Side-chain swaps in a minibinder against a Nocardia WXG100 protein

The target is a WXG100 family type VII secretion target from Nocardia.

Target sequence: MKYTKQVHDQLISEMDQYYTDLDGYKDAFVAARDKLVSRAWEENEALESFTVKANSLLEELNDTHTKMQALRNAIDGAFNNAFAADKKVYNSF

Starting binder sequence: MLLLYLKLVKKTIKMAKDAMKALKKQEDALDEEDEDDDEEEKKAKKAKKAKIKDARAILQDLYNNAKAAAKHLKKPAPKEEKEVAAALKLLQ

Folding the sequences together gives this model.
Amino acid sequence: MKYTKQVHDQLISEMDQYYTDLDGYKDAFVAARDKLVSRAWEENEALESFTVKANSLLEELNDTHTKMQALRNAIDGAFNNAFAADKKVYNSF
Amino acid sequence: MLLLYLKLVKKTIKMAKDAMKALKKQEDALDEEDEDDDEEEKKAKKAKKAKIKDARAILQDLYNNAKAAAKHLKKPAPKEEKEVAAALKLLQ
């Protein structure tokens, strides 16, 4: 299959849908962590252990999300530059 | 990148399950009440059990959300990864 504008737009749309779905999961995760913290669970080793691990996991989620967004933007930018170059050649006549 | 997200979601499932198991142990230990406990001690134990049950419910909801996310992520990944790799090759 050739990489056309239609294929490119569908790929970007699918990547954007994954970002939306994963943002929803991240929000649910943060909400659960915040609820547990707001309950003032002082001296509960199980909840303290969970919170430490949750903060680390959230950092990994945010880093992964940033890298996927950067990849999506690089693909979209490269395509738009290639598409603009083709238009330039056509119009220079 | 989808495999990395799936890995993190699976880690959430394990974390929530482990925390719920540990909280269940705490709740069971409180159920071994001494009949010599006075009323103030009984009230304190009851309040602590309610907090533990509330925390377990929050973790159960997170566990359920994470399992749903993991199921969703398993289904779409191979096609989209192929399309991303192909796009990067064609745009270089």

All structures and binding effects described here are computed predictions, not laboratory measurements.

1. Methionine in place of Glu83 leaves the design a stronger predicted binder. On the binder's second helix, the glutamate sits close to the like charge of target Glu14, whereas methionine is neutral and rests against target Leu11. Relief of repulsion and the new hydrophobic contact probably both help. This variant becomes the parent sequence.

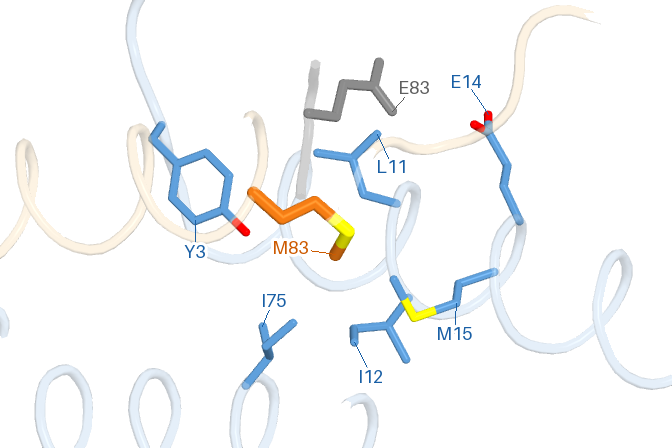
Methionine (orange) in place of binder Glu83 (gray), with target residues including Leu11, Glu14 and Met15 in blue. Here and below, any dashes link polar atoms that lie close in one sampled model; the text goes by what most predictions agree on, which may be fewer bonds.

2. Glycine in place of Asn65 makes predicted binding weaker. The asparagine, in the second helix, lies against target Ala28, while glycine keeps no steady contact. Binder Tyr5 also loses its hold on target Leu61, Thr64 and His65. The lost packing, perhaps with glycine's tendency to loosen helices, is the likely cost. Asn65 stays.

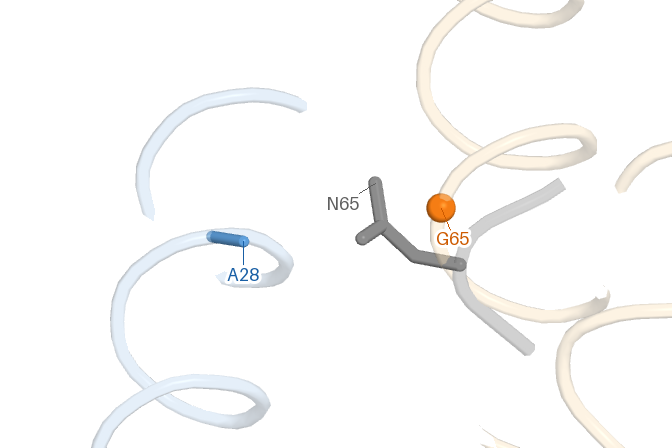
Glycine in place of binder Asn65, with target Ala28.

3. Valine in place of Pro76: modelled binding improves over the parent sequence. In the parent, this second-helix proline has no stable contact with the target. Valine meets the ring of target Tyr18, and binder Val84 picks up target Met15. Valine also restores the backbone NH that proline lacks, which may steady the helix. The swap is carried forward with Met83.

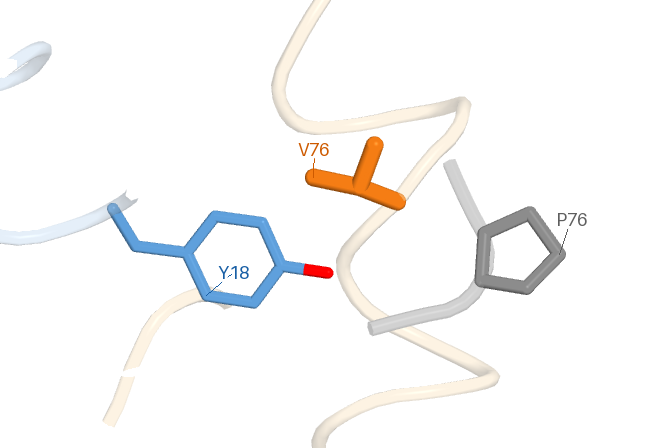
Valine in place of binder Pro76, with target Tyr18.

4. The binder bearing tyrosine in place of His72 is predicted to engage the target about as tightly as the parent sequence does. The second-helix histidine only grazes target Asp21. Tyrosine hydrogen-bonds to that aspartate and leans on both it and target Leu22, but the added contacts bring no clear benefit. The swap is not kept.

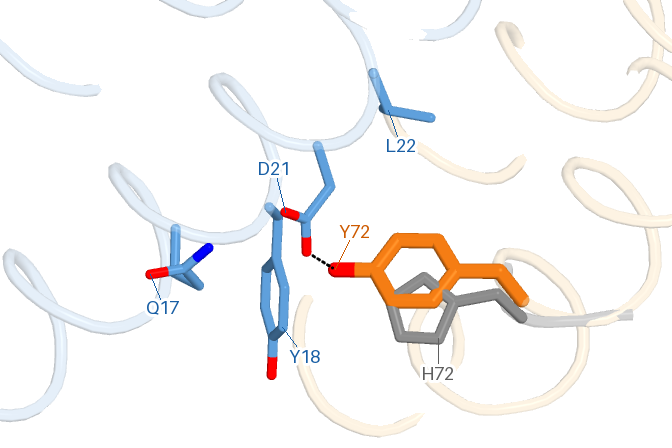
Tyrosine in place of binder His72, with target Gln17, Tyr18, Asp21 and Leu22.

5. With leucine in place of Ala66, the direction of predicted binding is downward. The small second-helix alanine fits against target Tyr25, while leucine finds no lasting contact. Binder Tyr5 and Val9 lose that same ring, suggesting that the extra bulk disturbs the fit around it. The parent sequence is unchanged.

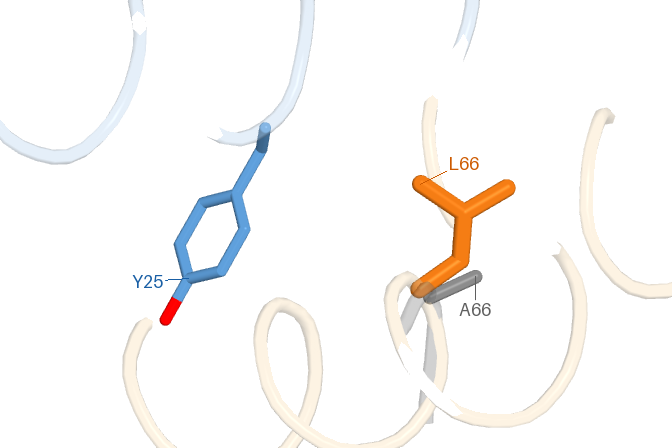
Leucine in place of binder Ala66, with target Tyr25.

6. Isoleucine in place of Met15 leaves the design about as good a binder in the prediction. From the first helix, either side chain covers target Phe50, Lys53, Ala54 and Leu57, so this patch seems to accept both hydrophobic shapes. The salt bridge from binder Lys11 to target Glu60 disappears without evident cost. The binder keeps Met15.

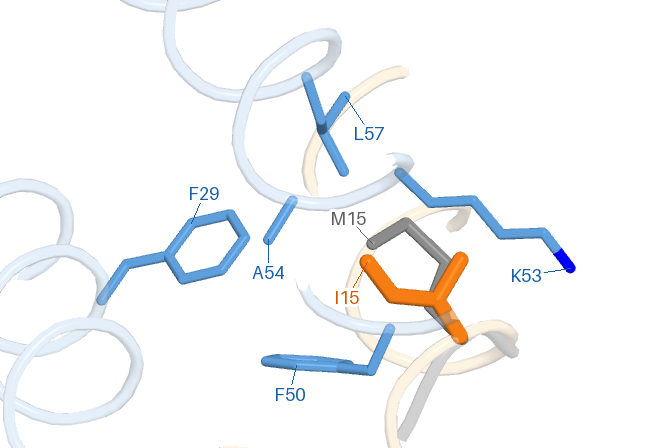
Isoleucine in place of binder Met15, with target Phe29, Phe50, Lys53, Ala54 and Leu57.

7. Leucine in place of Ala69 makes little difference to computed binding. The second-helix alanine touches target Tyr25, and leucine extends to target Leu22 as well. Meanwhile binder Val84 loses target Met15, which may offset the gain. Ala69 is retained.

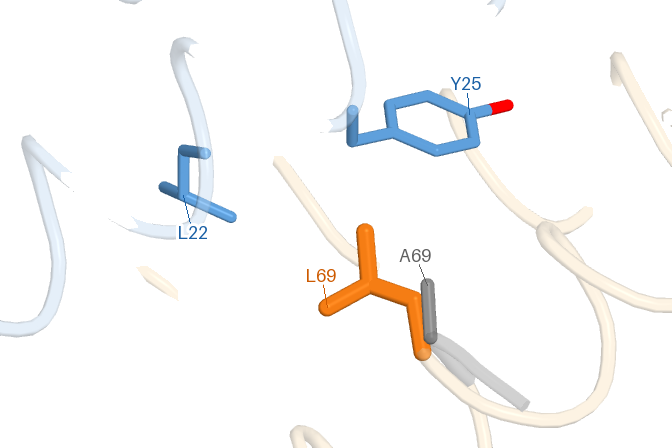
Leucine in place of binder Ala69, with target Leu22 and Tyr25.

8. Glutamate in place of Thr12: predicted binding holds roughly steady versus the parent sequence. The first-helix threonine hydrogen-bonds to target Tyr25 and sits against that ring and target Phe29. Glutamate keeps only the Phe29 contact, and binder Lys11 again loses its salt bridge. Neither polar interaction appears essential. The variant is set aside.

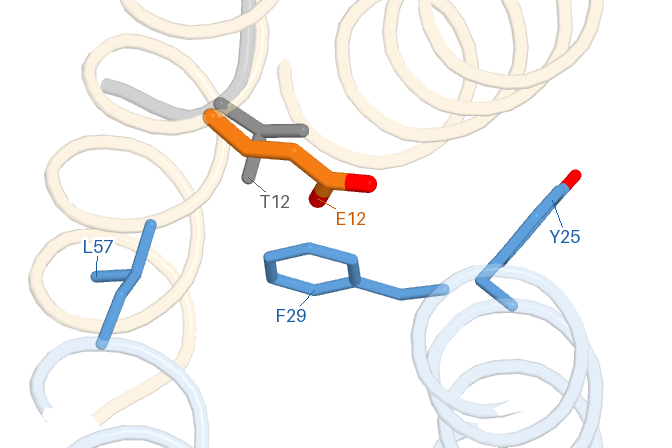
Glutamate in place of binder Thr12, with target Tyr25, Phe29 and Leu57.

9. The binder bearing tyrosine in place of Ile58 is expected to engage the target less tightly than the parent sequence does. Isoleucine, in the second helix, nestles among target Ala32, Lys35, Leu36 and Arg39. Tyrosine gains a hydrogen bond to Arg39 but gives up Ala32. The branched aliphatic shape probably suits this surface better than a long, flat ring. Ile58 stays.

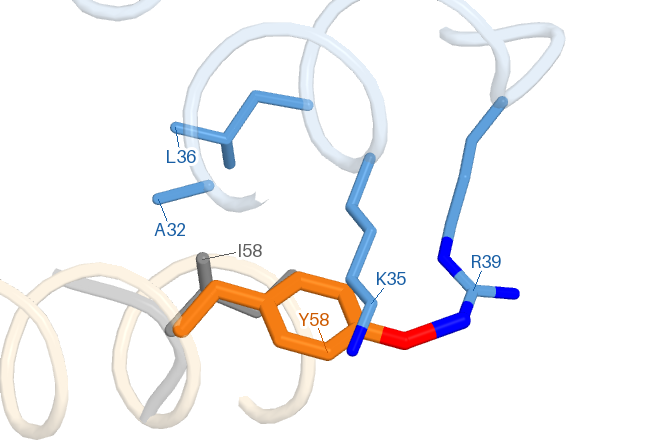
Tyrosine in place of binder Ile58, with target Ala32, Lys35, Leu36 and Arg39.

10. Isoleucine in place of Glu80 moves predicted binding downward. The second-helix glutamate lies against target Tyr18, and isoleucine keeps that contact while adding target Glu14. Elsewhere, binder Tyr5 loses target Tyr25, and binder His72 gains a hydrogen bond to target Asp21. These contacts do not readily explain the decline. The swap is dropped.

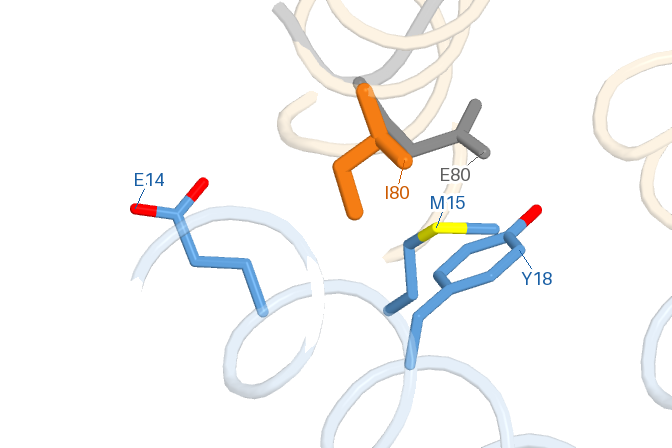
Isoleucine in place of binder Glu80, with target Glu14, Met15 and Tyr18.

11. Valine in place of Glu80 leaves the design a weaker predicted binder. Valine gives up target Tyr18 and only brushes target Glu14 and Met15. Losing Tyr18 cannot account for both results here, since isoleucine keeps it. Both replacements are nonpolar and beta-branched, so glutamate's charge or greater ease in a helix may matter. Glu80 remains.

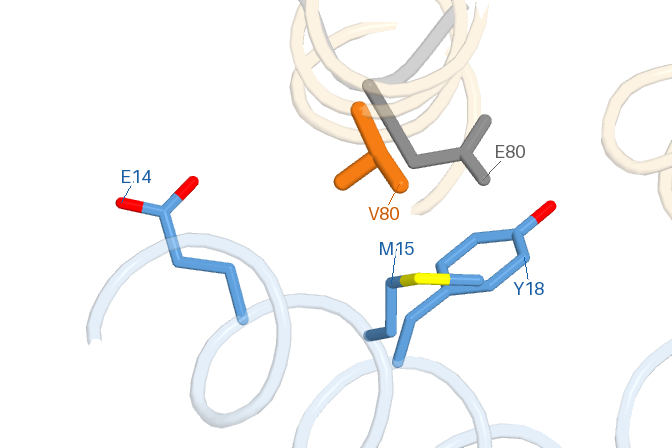
Valine in place of binder Glu80, with target Glu14, Met15 and Tyr18.

12. Serine in place of Tyr5 makes modelled binding weaker. This first-helix tyrosine spans target Leu22, Tyr25, Leu61, Thr64 and His65, hydrogen-bonding to His65 and the Leu22 backbone. Serine retains only the packing against Leu22 and forms a hydrogen bond to target Tyr18, apparently too little to replace the ring's broad coverage. The parent sequence keeps Tyr5.

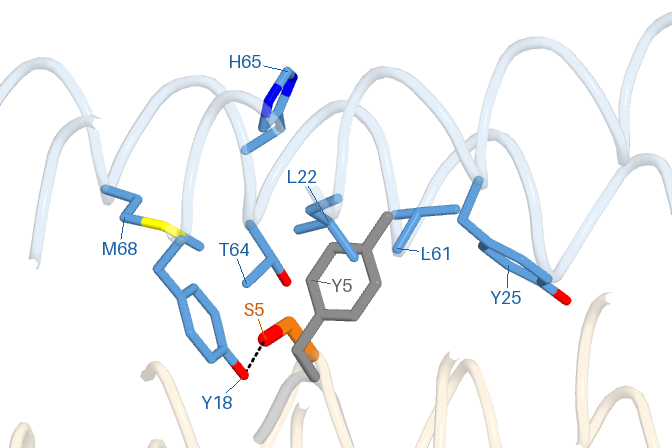
Serine in place of binder Tyr5, with target residues including Tyr18, Leu22, Leu61 and His65.

13. Tyrosine in place of Leu73: computed binding deteriorates versus the parent sequence. The second-helix leucine meets target Leu22. Tyrosine instead lies against target Tyr18 and Asp21, hydrogen-bonding to the latter. Binder Tyr5 loses target Leu61 and its hydrogen bonds to target Leu22 and His65, so the new ring may unsettle that anchor. Leu73 is kept.

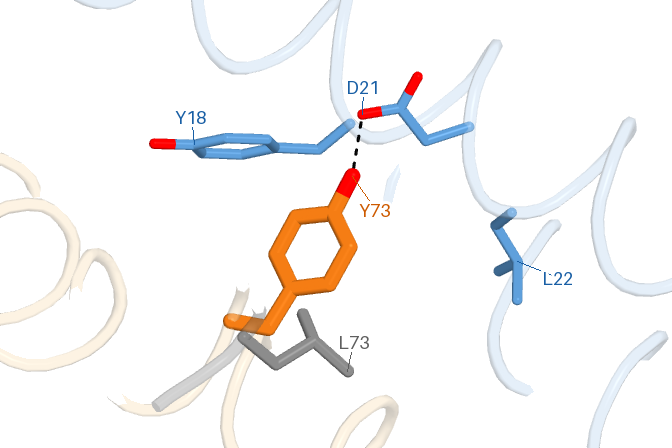
Tyrosine in place of binder Leu73, with target Tyr18, Asp21 and Leu22.

14. The binder bearing methionine in place of Ile52 is predicted to hold the target about as tightly as the parent sequence does. Isoleucine just skims target Trp41, and methionine makes similarly faint contact with target Asn44, both loop residues. This second-helix position seems too peripheral for the swap to matter, and it is not carried forward.

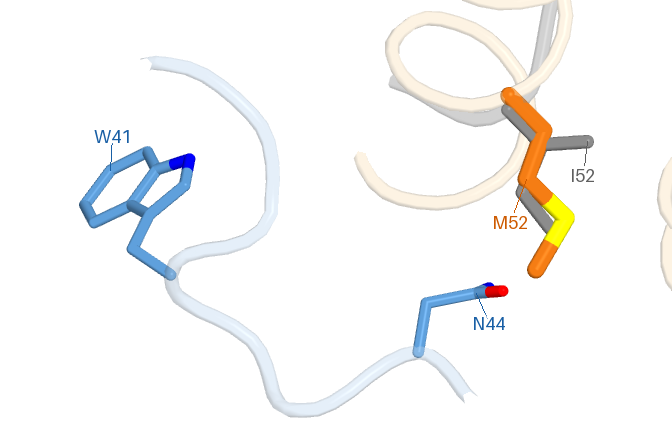
Methionine in place of binder Ile52, with target Trp41 and Asn44.

15. With tyrosine in place of Val9, the direction of predicted binding is upward. The first-helix valine contacts target Tyr25. Tyrosine preserves that contact, reaches target Leu61 and hydrogen-bonds to the backbone of target Lys26. Nearby, binder Tyr5 gains target Met68 but loses Tyr25 and its bond to the target's Leu22 backbone. The ring's longer reach and polar tip plausibly outweigh such losses. This variant becomes the parent sequence.

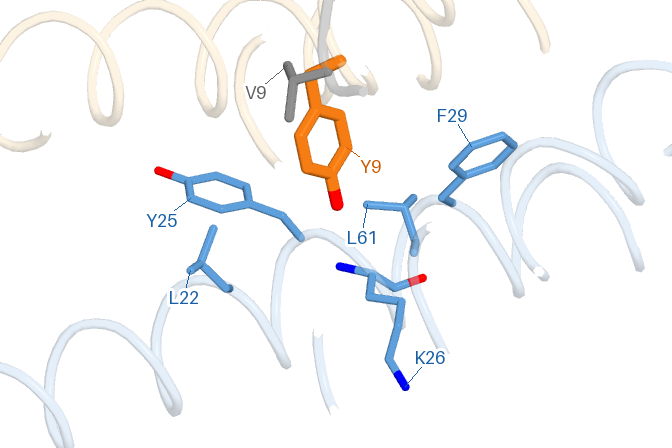
Tyrosine in place of binder Val9, with target residues including Tyr25, Lys26 and Leu61.

16. Leucine in place of Val76 leaves the design a weaker binder in the prediction. Both residues rest on target Tyr18, but binder His72 moves its hydrogen bond from target Asp21 to Tyr25, binder Val84 loses target Met15, and binder Met1 loses target Thr64. The longer side chain may alter how the helices sit together. Val76 stays.

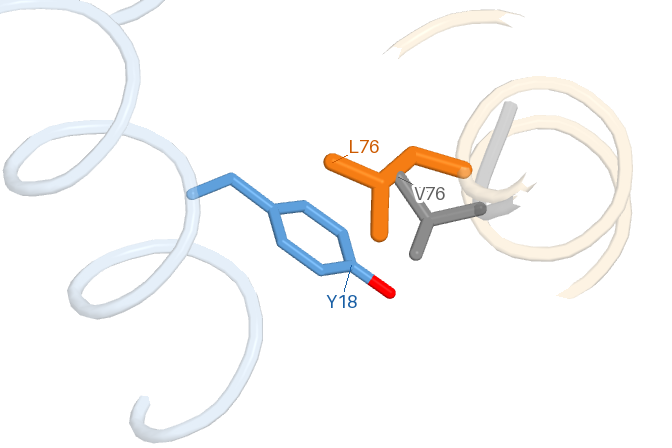
Leucine in place of binder Val76, with target Tyr18.

The best design is variant 15, which carries Tyr9, Val76 and Met83. It is predicted to bind far better than the starting design, and its interface is modelled with confidence.

Final binder sequence: MLLLYLKLYKKTIKMAKDAMKALKKQEDALDEEDEDDDEEEKKAKKAKKAKIKDARAILQDLYNNAKAAAKHLKKVAPKEEKMVAAALKLLQ

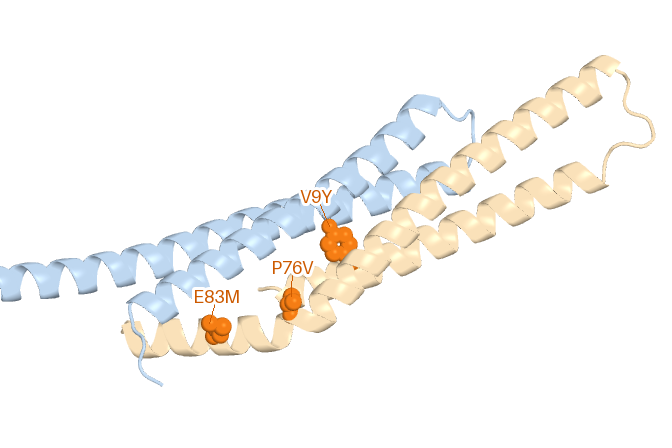
The final complex, with the target in pale blue, the binder in pale orange and the changed side chains Tyr9, Val76 and Met83 as orange spheres.

The predictions favor a long, mostly hydrophobic binder face with side chains sized to each site. On the first helix, they favor tyrosines at positions 5 and 9, which pack around target Leu22, Tyr25 and Leu61 and also form hydrogen bonds. Methionine or isoleucine at position 15 serves the patch around target Phe50 and Leu57.

On the second helix, they favor aliphatic residues: Ile58 against target Ala32 and Leu36, Leu73 against target Leu22, Val76 against target Tyr18, and Met83 against target Leu11. Polar Asn65 and Glu80 and small Ala66 do better than their tested replacements. Binder Leu59, Leu62 and Leu91 add hydrophobic packing, and binder Asp54 pairs with target Arg39, though no variant tests these.

The predictions argue against glutamate at binder position 83 near target Glu14, proline or leucine at 76, and isoleucine or valine at 80. They also disfavor trimming position 5 to serine or 65 to glycine, and adding bulk at 58, 66 or 73. An extra hydrogen bond does not appear to repay a poorer fit.